The target is the protein component of ribonuclease P from Candidatus Woesebacteria, or possibly one domain of that protein. Ribonuclease P is the enzyme that trims the 5′ ends of precursor transfer RNAs.

The site lies across several β-strands and the adjoining loops, where nonpolar side chains sit among lysines and arginines. The binder is a nanobody of 120 residues, numbered sequentially along the chain rather than by an antibody scheme. Every structure and outcome described here is computed, not measured.

Target sequence: MYQKKLFGASVLKRGDEKPTRFAFVISKKVNKNASQRNRIKRAMRESVRQSLTHTVKGYDLVFLAKKNIIKKLTEEIMRELNTFLREIKIVK

Starting nanobody: QVQLVETGGGLVQAGGSLRLSCAASGNIDDIIAMGWFRQAPGKQRELVAAIYILGGIKYADSVKGRFTISRDNTKGSVYLQMNSLKPEDTAVYYCAAKTVDNFSNEYDYWGRGTQVTVSS

At the start, the nanobody's CDR1 loop rests Ile32 on the target's Leu64. In CDR2, Tyr52, Ile53 and Leu54 lie against the strands, and Gly56 makes a backbone hydrogen bond. CDR3 contributes Val100, Asp101, Phe103 and Asn105. Each step alters the running best, initially this design, and is judged against it. Replaced residues always belong to the nanobody.

The first step puts methionine in place of both Ile53 and Asn105, and the modelled interface deteriorates. Ile53 had packed against the target's Val62, while Asn105 hydrogen-bonded to the backbone of the target's Met1. The variant cannot be placed reliably on the target. Methionine lacks both the branching of isoleucine and the amide of asparagine, so either loss could be responsible.

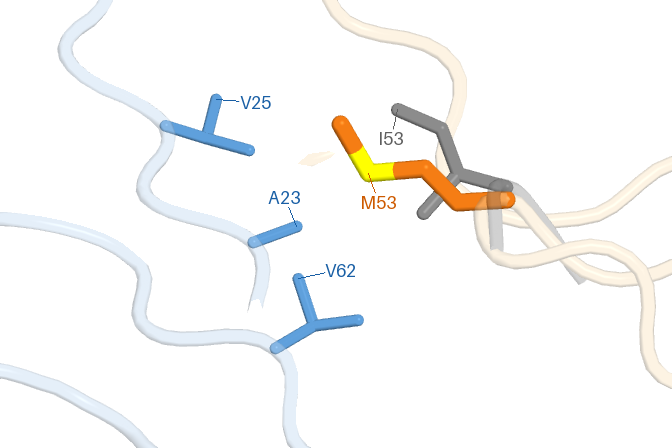
Methionine in place of Ile53 near Ala23, Val25 and Val62, with the old side chain gray, the new one orange and target residues blue. Each close-up shows one of several predicted models, with close polar atoms joined by dashes; some don't hold up in repeat predictions, and the text doesn't count them.

With arginine in place of Gly56 and proline in place of Val100, the modelled interface deteriorates sharply. Gly56 had bonded through its backbone to the target's Asp60, and Val100 had lain against the target's Val25 and Ser27. No dependable binding arrangement emerges. Arginine brings positive charge to an already basic surface, and proline constrains the CDR3 backbone; both are plausible liabilities.

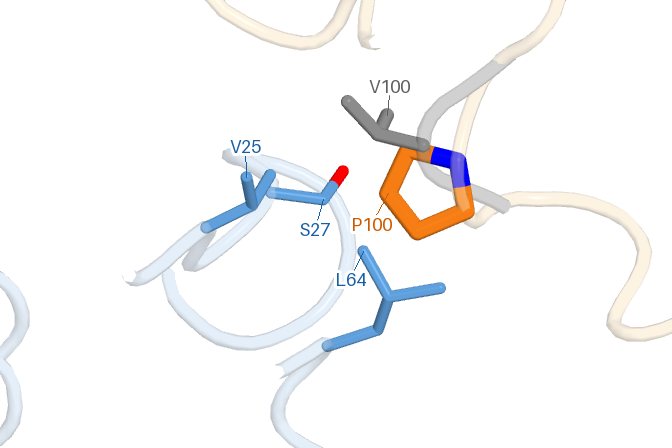
Proline in place of Val100, with the target's Val25, Ser27 and Leu64.

Isoleucine in place of Leu54, together with tyrosine in place of Lys98, also makes the modelled interface deteriorate greatly, leaving the nanobody's position uncertain. Leu54 had nestled among the target's Arg21, Phe22, Ala23, Asp60 and Val62, with a backbone hydrogen bond to Arg21. Lys98 only grazed the target's Met1. Moving the side-chain branch nearer the backbone may spoil a close fit at 54, though the tyrosine could equally be at fault.

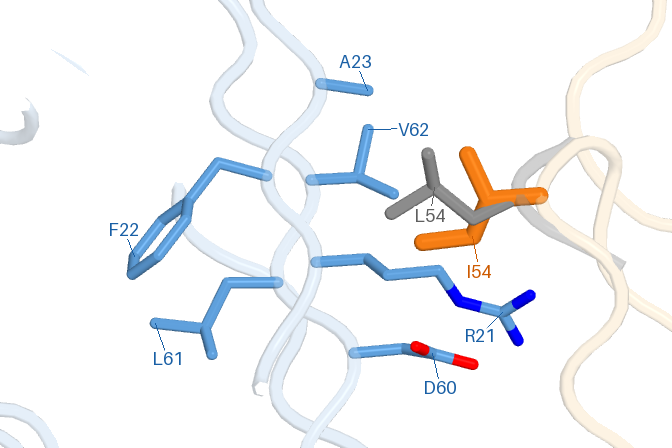
Isoleucine in place of Leu54, with the target's Arg21, Phe22, Ala23, Asp60 and Val62.

Next come leucine in place of Ile32 and glycine in place of Asn102, and the modelled interface holds about level. Leucine keeps the contact with the target's Leu64, while glycine gives up only glancing contacts. The nanobody shifts, gaining a hydrogen bond from its Asp30 to the target's Ser27 and packing between its Ile53 and the target's Ala23. In exchange, its Tyr52, Gly56 and Val100 lose their contacts with Leu12, Asp60 and Val25, respectively. The starting design remains the running best.

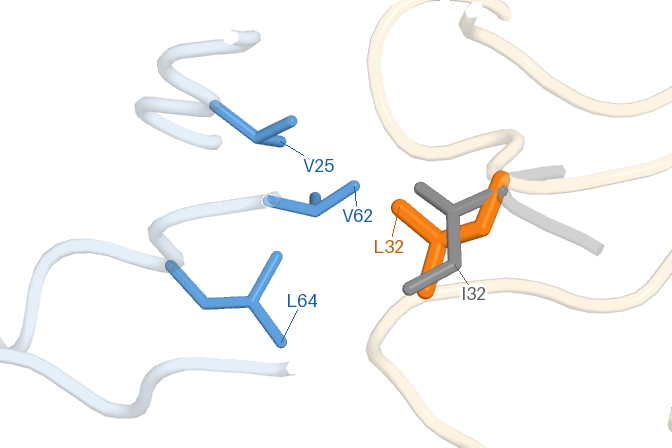
Leucine in place of Ile32, with the target's Val25, Val62 and Leu64.

With leucine in place of Gly56 as the sole replacement, the modelled interface improves. The backbone bond to the target's Asp60 goes, but the new side chain packs on the target's Leu12 and Arg14, probably covering nonpolar surface that glycine left bare. The nanobody's Asp30 gains a hydrogen bond to the target's Ser27 and a salt bridge to Lys29, and Phe103 settles against the target's Gln3. Meanwhile Val100 and Asp101 let go of Ser27, and Leu54 leaves Val62. This variant becomes the running best.

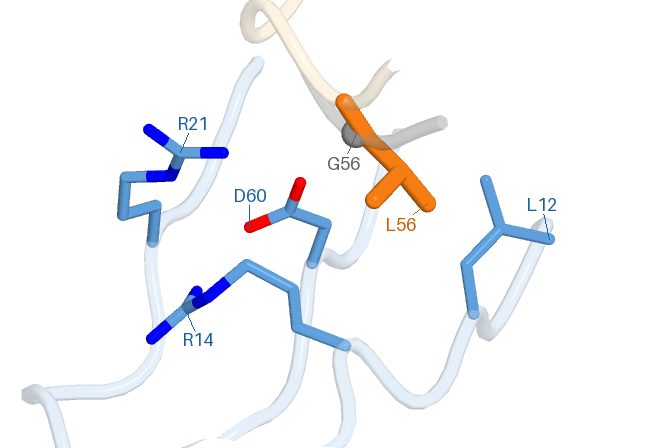
Leucine in place of Gly56, with the target's Leu12, Arg14, Arg21 and Asp60.

Alanine in place of Asp30 and phenylalanine in place of Leu56 cause the modelled interface to deteriorate markedly. Phenylalanine still lies on the target's Leu12 and Arg14, but alanine merely brushes Ser27 and cannot keep the hydrogen bond or the salt bridge to Lys29. The missing carboxylate is the more evident explanation, although the larger ring may also fit less well.

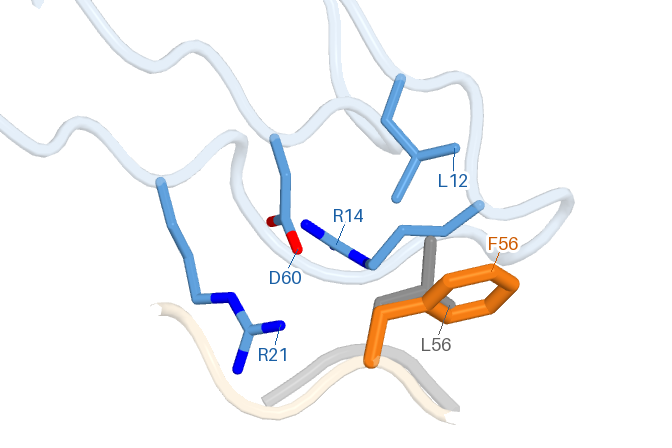
Phenylalanine in place of Leu56, with the target's Leu12, Arg14, Arg21 and Asp60.

The modelled interface deteriorates severely with leucine in place of Val100 and valine in place of Phe103. In the running best, Val100 touches the target's Leu64, while Phe103 spreads across the target's Gln3, Gly8, Leu64 and Lys66 and bonds to Gln3 through its backbone. The variant finds no convincing position. Valine probably cannot cover the area of the ring, and leucine may crowd position 100.

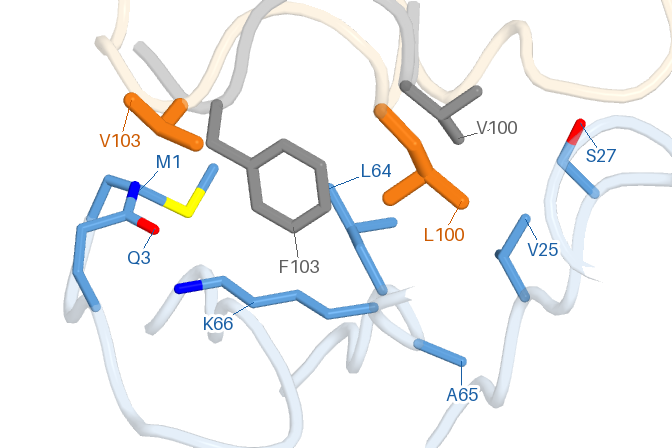
Leucine in place of Val100 and valine in place of Phe103, overlaid on the earlier design's pose, with the target's Gln3, Val25, Leu64 and Lys66.

Arginine in place of Leu54 is then paired with tyrosine in place of Phe103, and the modelled interface deteriorates steeply. With no trustworthy pose, neither the Leu54 contacts around the target's Ala23 nor the ring's contacts around Leu64 can be followed. Tyrosine adds only a hydroxyl, whereas arginine puts a long, charged chain beside the target's Arg21, making it the likelier culprit on chemical grounds.

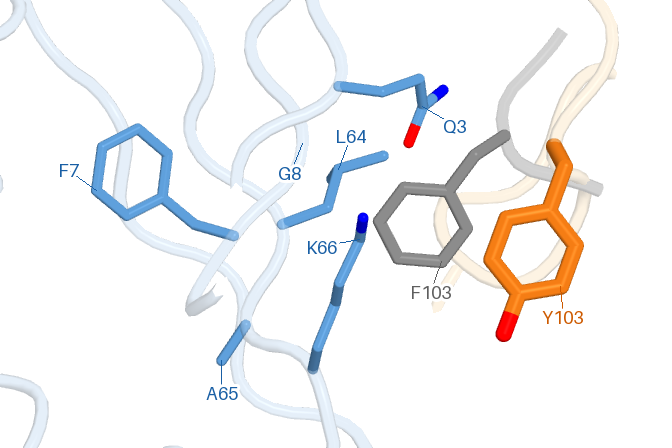
Tyrosine in place of Phe103, overlaid on the earlier design's pose, with the target's Gln3, Gly8, Leu64, Ala65 and Lys66.

With tryptophan in place of Tyr52 and alanine in place of Val100, the modelled interface improves. The larger ring keeps the target's Leu12 and also reaches Ser10, while position 100 trades Leu64 for Val25. The nanobody's Asp30, Ile32 and Asp101 gain packing on the target's Ser27, Val25 and Lys29, respectively, although Asp30 loses its salt bridge and Phe103 its packing on Gln3. Wider aromatic cover and a less crowded CDR3 may both help. The pair is carried into the running best.

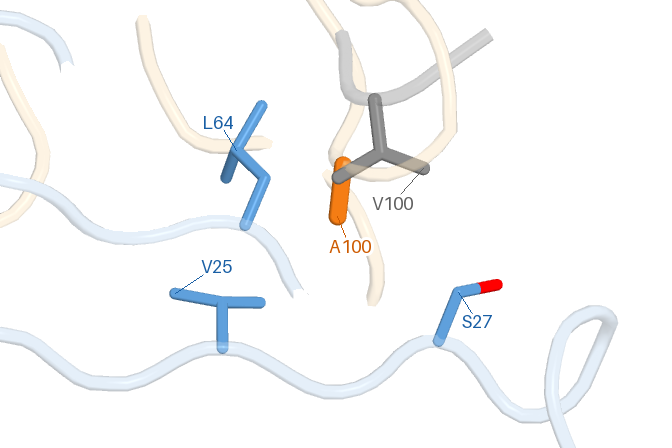
Alanine in place of Val100, with the target's Val25, Ser27 and Leu64.

Serine in place of both Asp30 and Trp52 makes the modelled interface deteriorate heavily. Ser30 only skims the target's Val25 and Ser27, without aspartate's hydrogen bond, and Ser52 keeps no lasting contact where tryptophan covered Ser10 and Leu12. The nanobody's Asp101 picks up a bond to Ser27, but its Asn105 loses the one to Met1. Serine appears too short for either role.

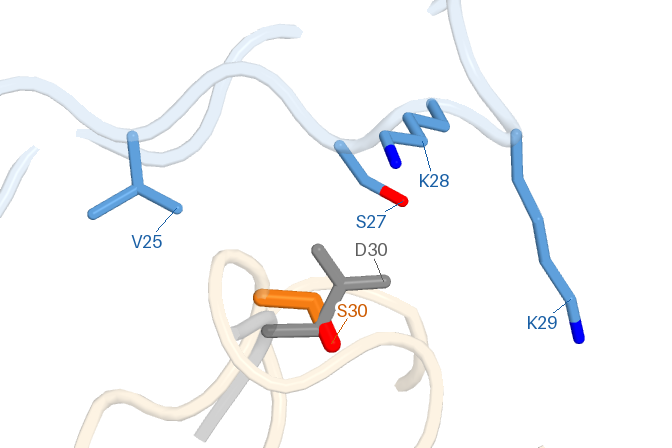
Serine in place of Asp30, with the target's Val25, Ser27, Lys28 and Lys29.

Phenylalanine in place of Trp52 and aspartate in place of Asn105 leave the modelled interface essentially unchanged. The smaller ring retains the target's Leu12 but not Ser10, and aspartate preserves the hydrogen bond to the backbone of Met1. Both may be tolerated, or a loss at one position may offset a gain at the other. Neither is adopted at this step.

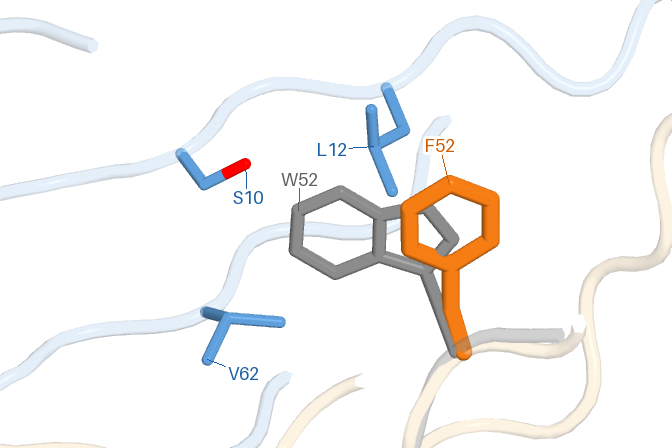
Phenylalanine in place of Trp52, with the target's Ser10, Leu12 and Val62.

Given glycine in place of Leu54 and proline in place of Ala100, the modelled interface deteriorates drastically, and no credible complex is predicted. Glycine removes the side chain that lay against the target's Arg21, Phe22, Ala23 and Asp60. Proline may bend the loop where alanine met the target's Val25. The two effects cannot be separated.

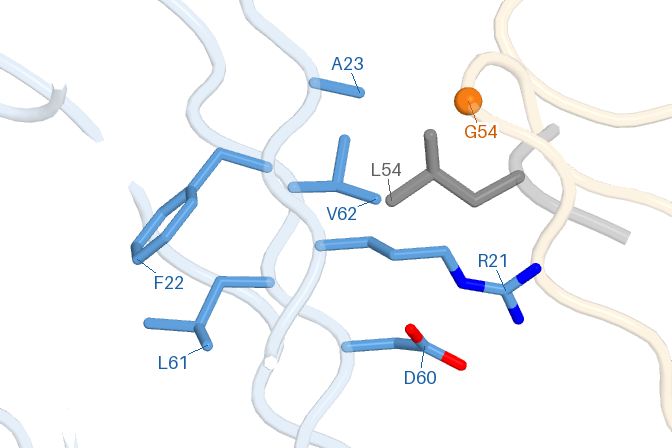
Glycine in place of Leu54, with the target's Arg21, Phe22, Ala23, Asp60 and Val62.

Asparagine in place of Tyr109 makes little difference to the modelled interface. This CDR3 tyrosine scarcely reached the target's Lys29, and asparagine makes no persistent contact, while the nanobody's Ile32 adds packing on the target's Val62. Position 109 seems peripheral, and the running best stands.

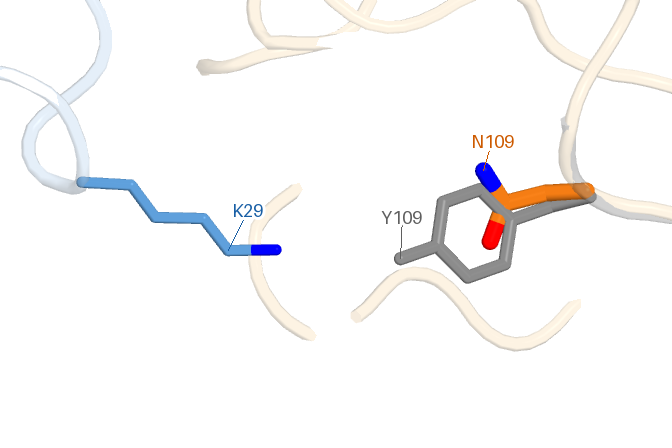
Asparagine in place of Tyr109, with the target's Lys29.

Tyrosine in place of Phe103 now returns alongside aspartate in place of Asn105, and the modelled interface improves. Tyrosine keeps the backbone bond to the target's Gln3 and the packing on Leu64, Ala65 and Lys66. It gives up Met1 and Gly8 but adds a hydrogen bond to the backbone of Ala65, presumably through its hydroxyl. Aspartate keeps its bond to the target's Met1 and now packs there too, while the nanobody's Asp101 loses packing on Lys29. The extra bond and a negative charge near a basic target may each contribute. Both replacements enter the running best, and this tolerance of tyrosine further implicates Arg54 in the earlier pairing.

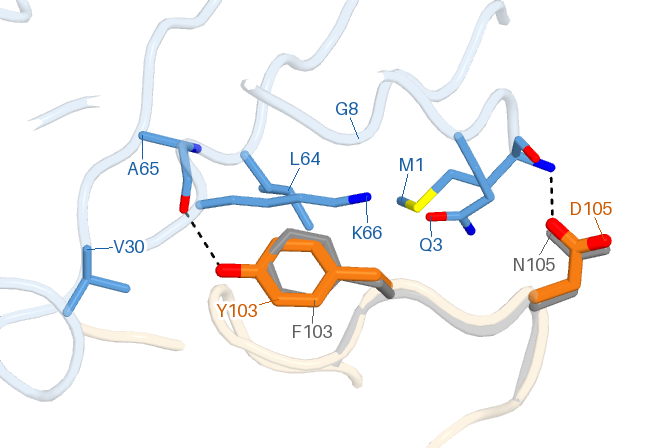
Tyrosine in place of Phe103 and aspartate in place of Asn105, with the target's Met1, Gln3, Leu64, Ala65 and Lys66.

The modelled interface stays much the same with asparagine in place of Lys58 and glutamate in place of Asp101. Glutamate maintains the salt bridge to the target's Lys29 and also packs against it, suggesting that charge matters more than length here. Position 58 loses a faint contact with the target's Leu12, and the nanobody's Trp52 slips off Ser10. The pair is not kept.

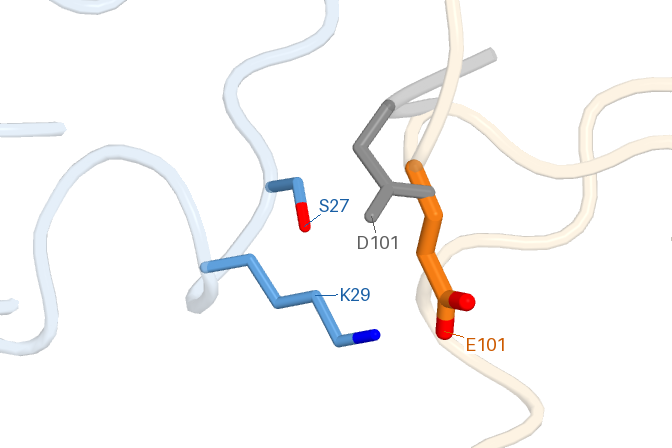
Glutamate in place of Asp101, with the target's Ser27 and Lys29.

Tried alone, asparagine in place of Lys58 again leaves the modelled interface about where it was. Only the marginal contact with the target's Leu12 disappears, so this CDR2 lysine seems to contribute little, and the glutamate of the previous step was probably close to neutral too. The running best is unchanged.

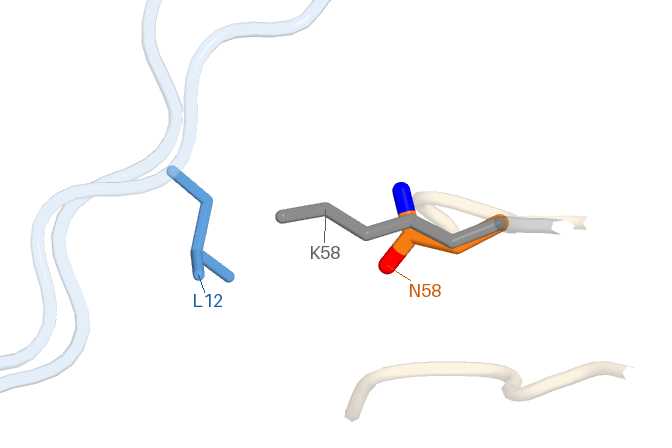
Asparagine in place of Lys58, with the target's Leu12.

With serine in place of Lys98 and glycine in place of Asn102, the modelled interface deteriorates substantially, and the nanobody has no well-defined position. Both original residues only grazed the target's Met1, and Asn102 also Leu64, so the contacts do not explain the result. Glycine at 102 was tolerated in an earlier design, whereas both variants lacking Lys98 fared badly, which hints that the lysine supports the shape of CDR3.

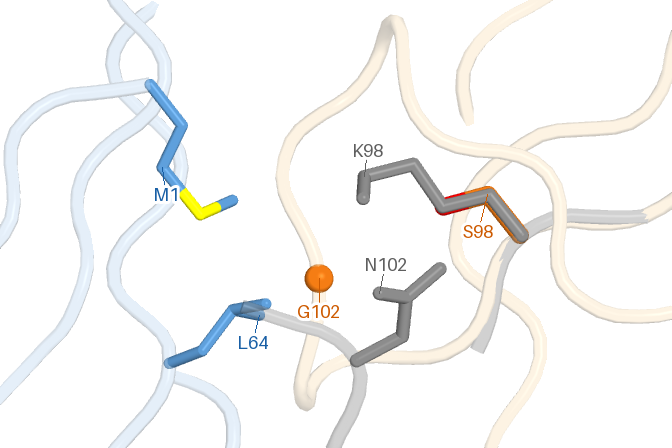
Serine in place of Lys98 and glycine in place of Asn102, overlaid on the earlier design's pose, with the target's Met1 and Leu64.

Arginine in place of Leu56, with no other replacement, makes the modelled interface deteriorate sharply. Leucine had packed on the target's Leu12 and Arg14, whereas the arginine variant yields no reliable pose. Repulsion from Arg14 and the loss of a compact nonpolar contact are likely causes, consistent with the earlier variant that carried arginine here.

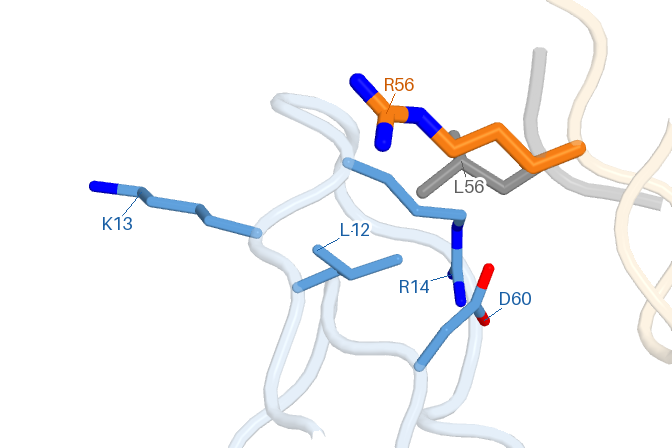
Arginine in place of Leu56, with the target's Leu12, Lys13, Arg14 and Asp60.

The best design overall carries tryptophan in place of Tyr52, leucine in place of Gly56, alanine in place of Val100, tyrosine in place of Phe103 and aspartate in place of Asn105. Its modelled interface is confidently predicted and greatly improved over the start.

Final nanobody: QVQLVETGGGLVQAGGSLRLSCAASGNIDDIIAMGWFRQAPGKQRELVAAIWILGLIKYADSVKGRFTISRDNTKGSVYLQMNSLKPEDTAVYYCAAKTADNYSDEYDYWGRGTQVTVSS

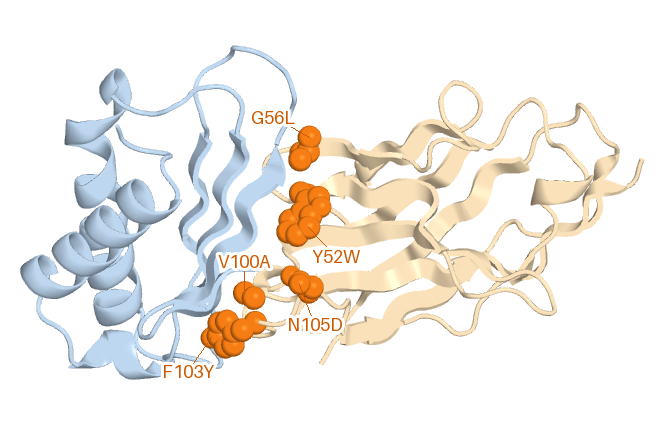
The whole final complex, with the target pale blue, the nanobody pale orange and the side chains that differ from the start as orange spheres.

Against this target, the predictions favor nonpolar cover of the strands, bordered by acidic side chains. In CDR2, they favor an aromatic residue at 52 over the target's Leu12, isoleucine at 53 on Val62, leucine at 54 beside Arg21 through Ala23, and leucine at 56 against Leu12 and Arg14. Nanobody position 32 suits an aliphatic side chain near the target's Val25 and Leu64, position 100 a small one on Val25, and position 103 an aromatic ring along Leu64 through Lys66, with tyrosine offering an added hydrogen bond. The favored acidic residues are aspartate at 30 for the target's Ser27, aspartate or glutamate at 101 for Lys29, and aspartate at 105 for Met1. Nanobody positions 58 and 109 appear permissive.

The clearest thing to avoid is arginine at 56. On the weaker evidence of paired replacements, the predictions also disfavor changing Leu54 or Lys98, shrinking the side chains at 30 or 103, putting serine at 52, and putting proline or leucine at 100.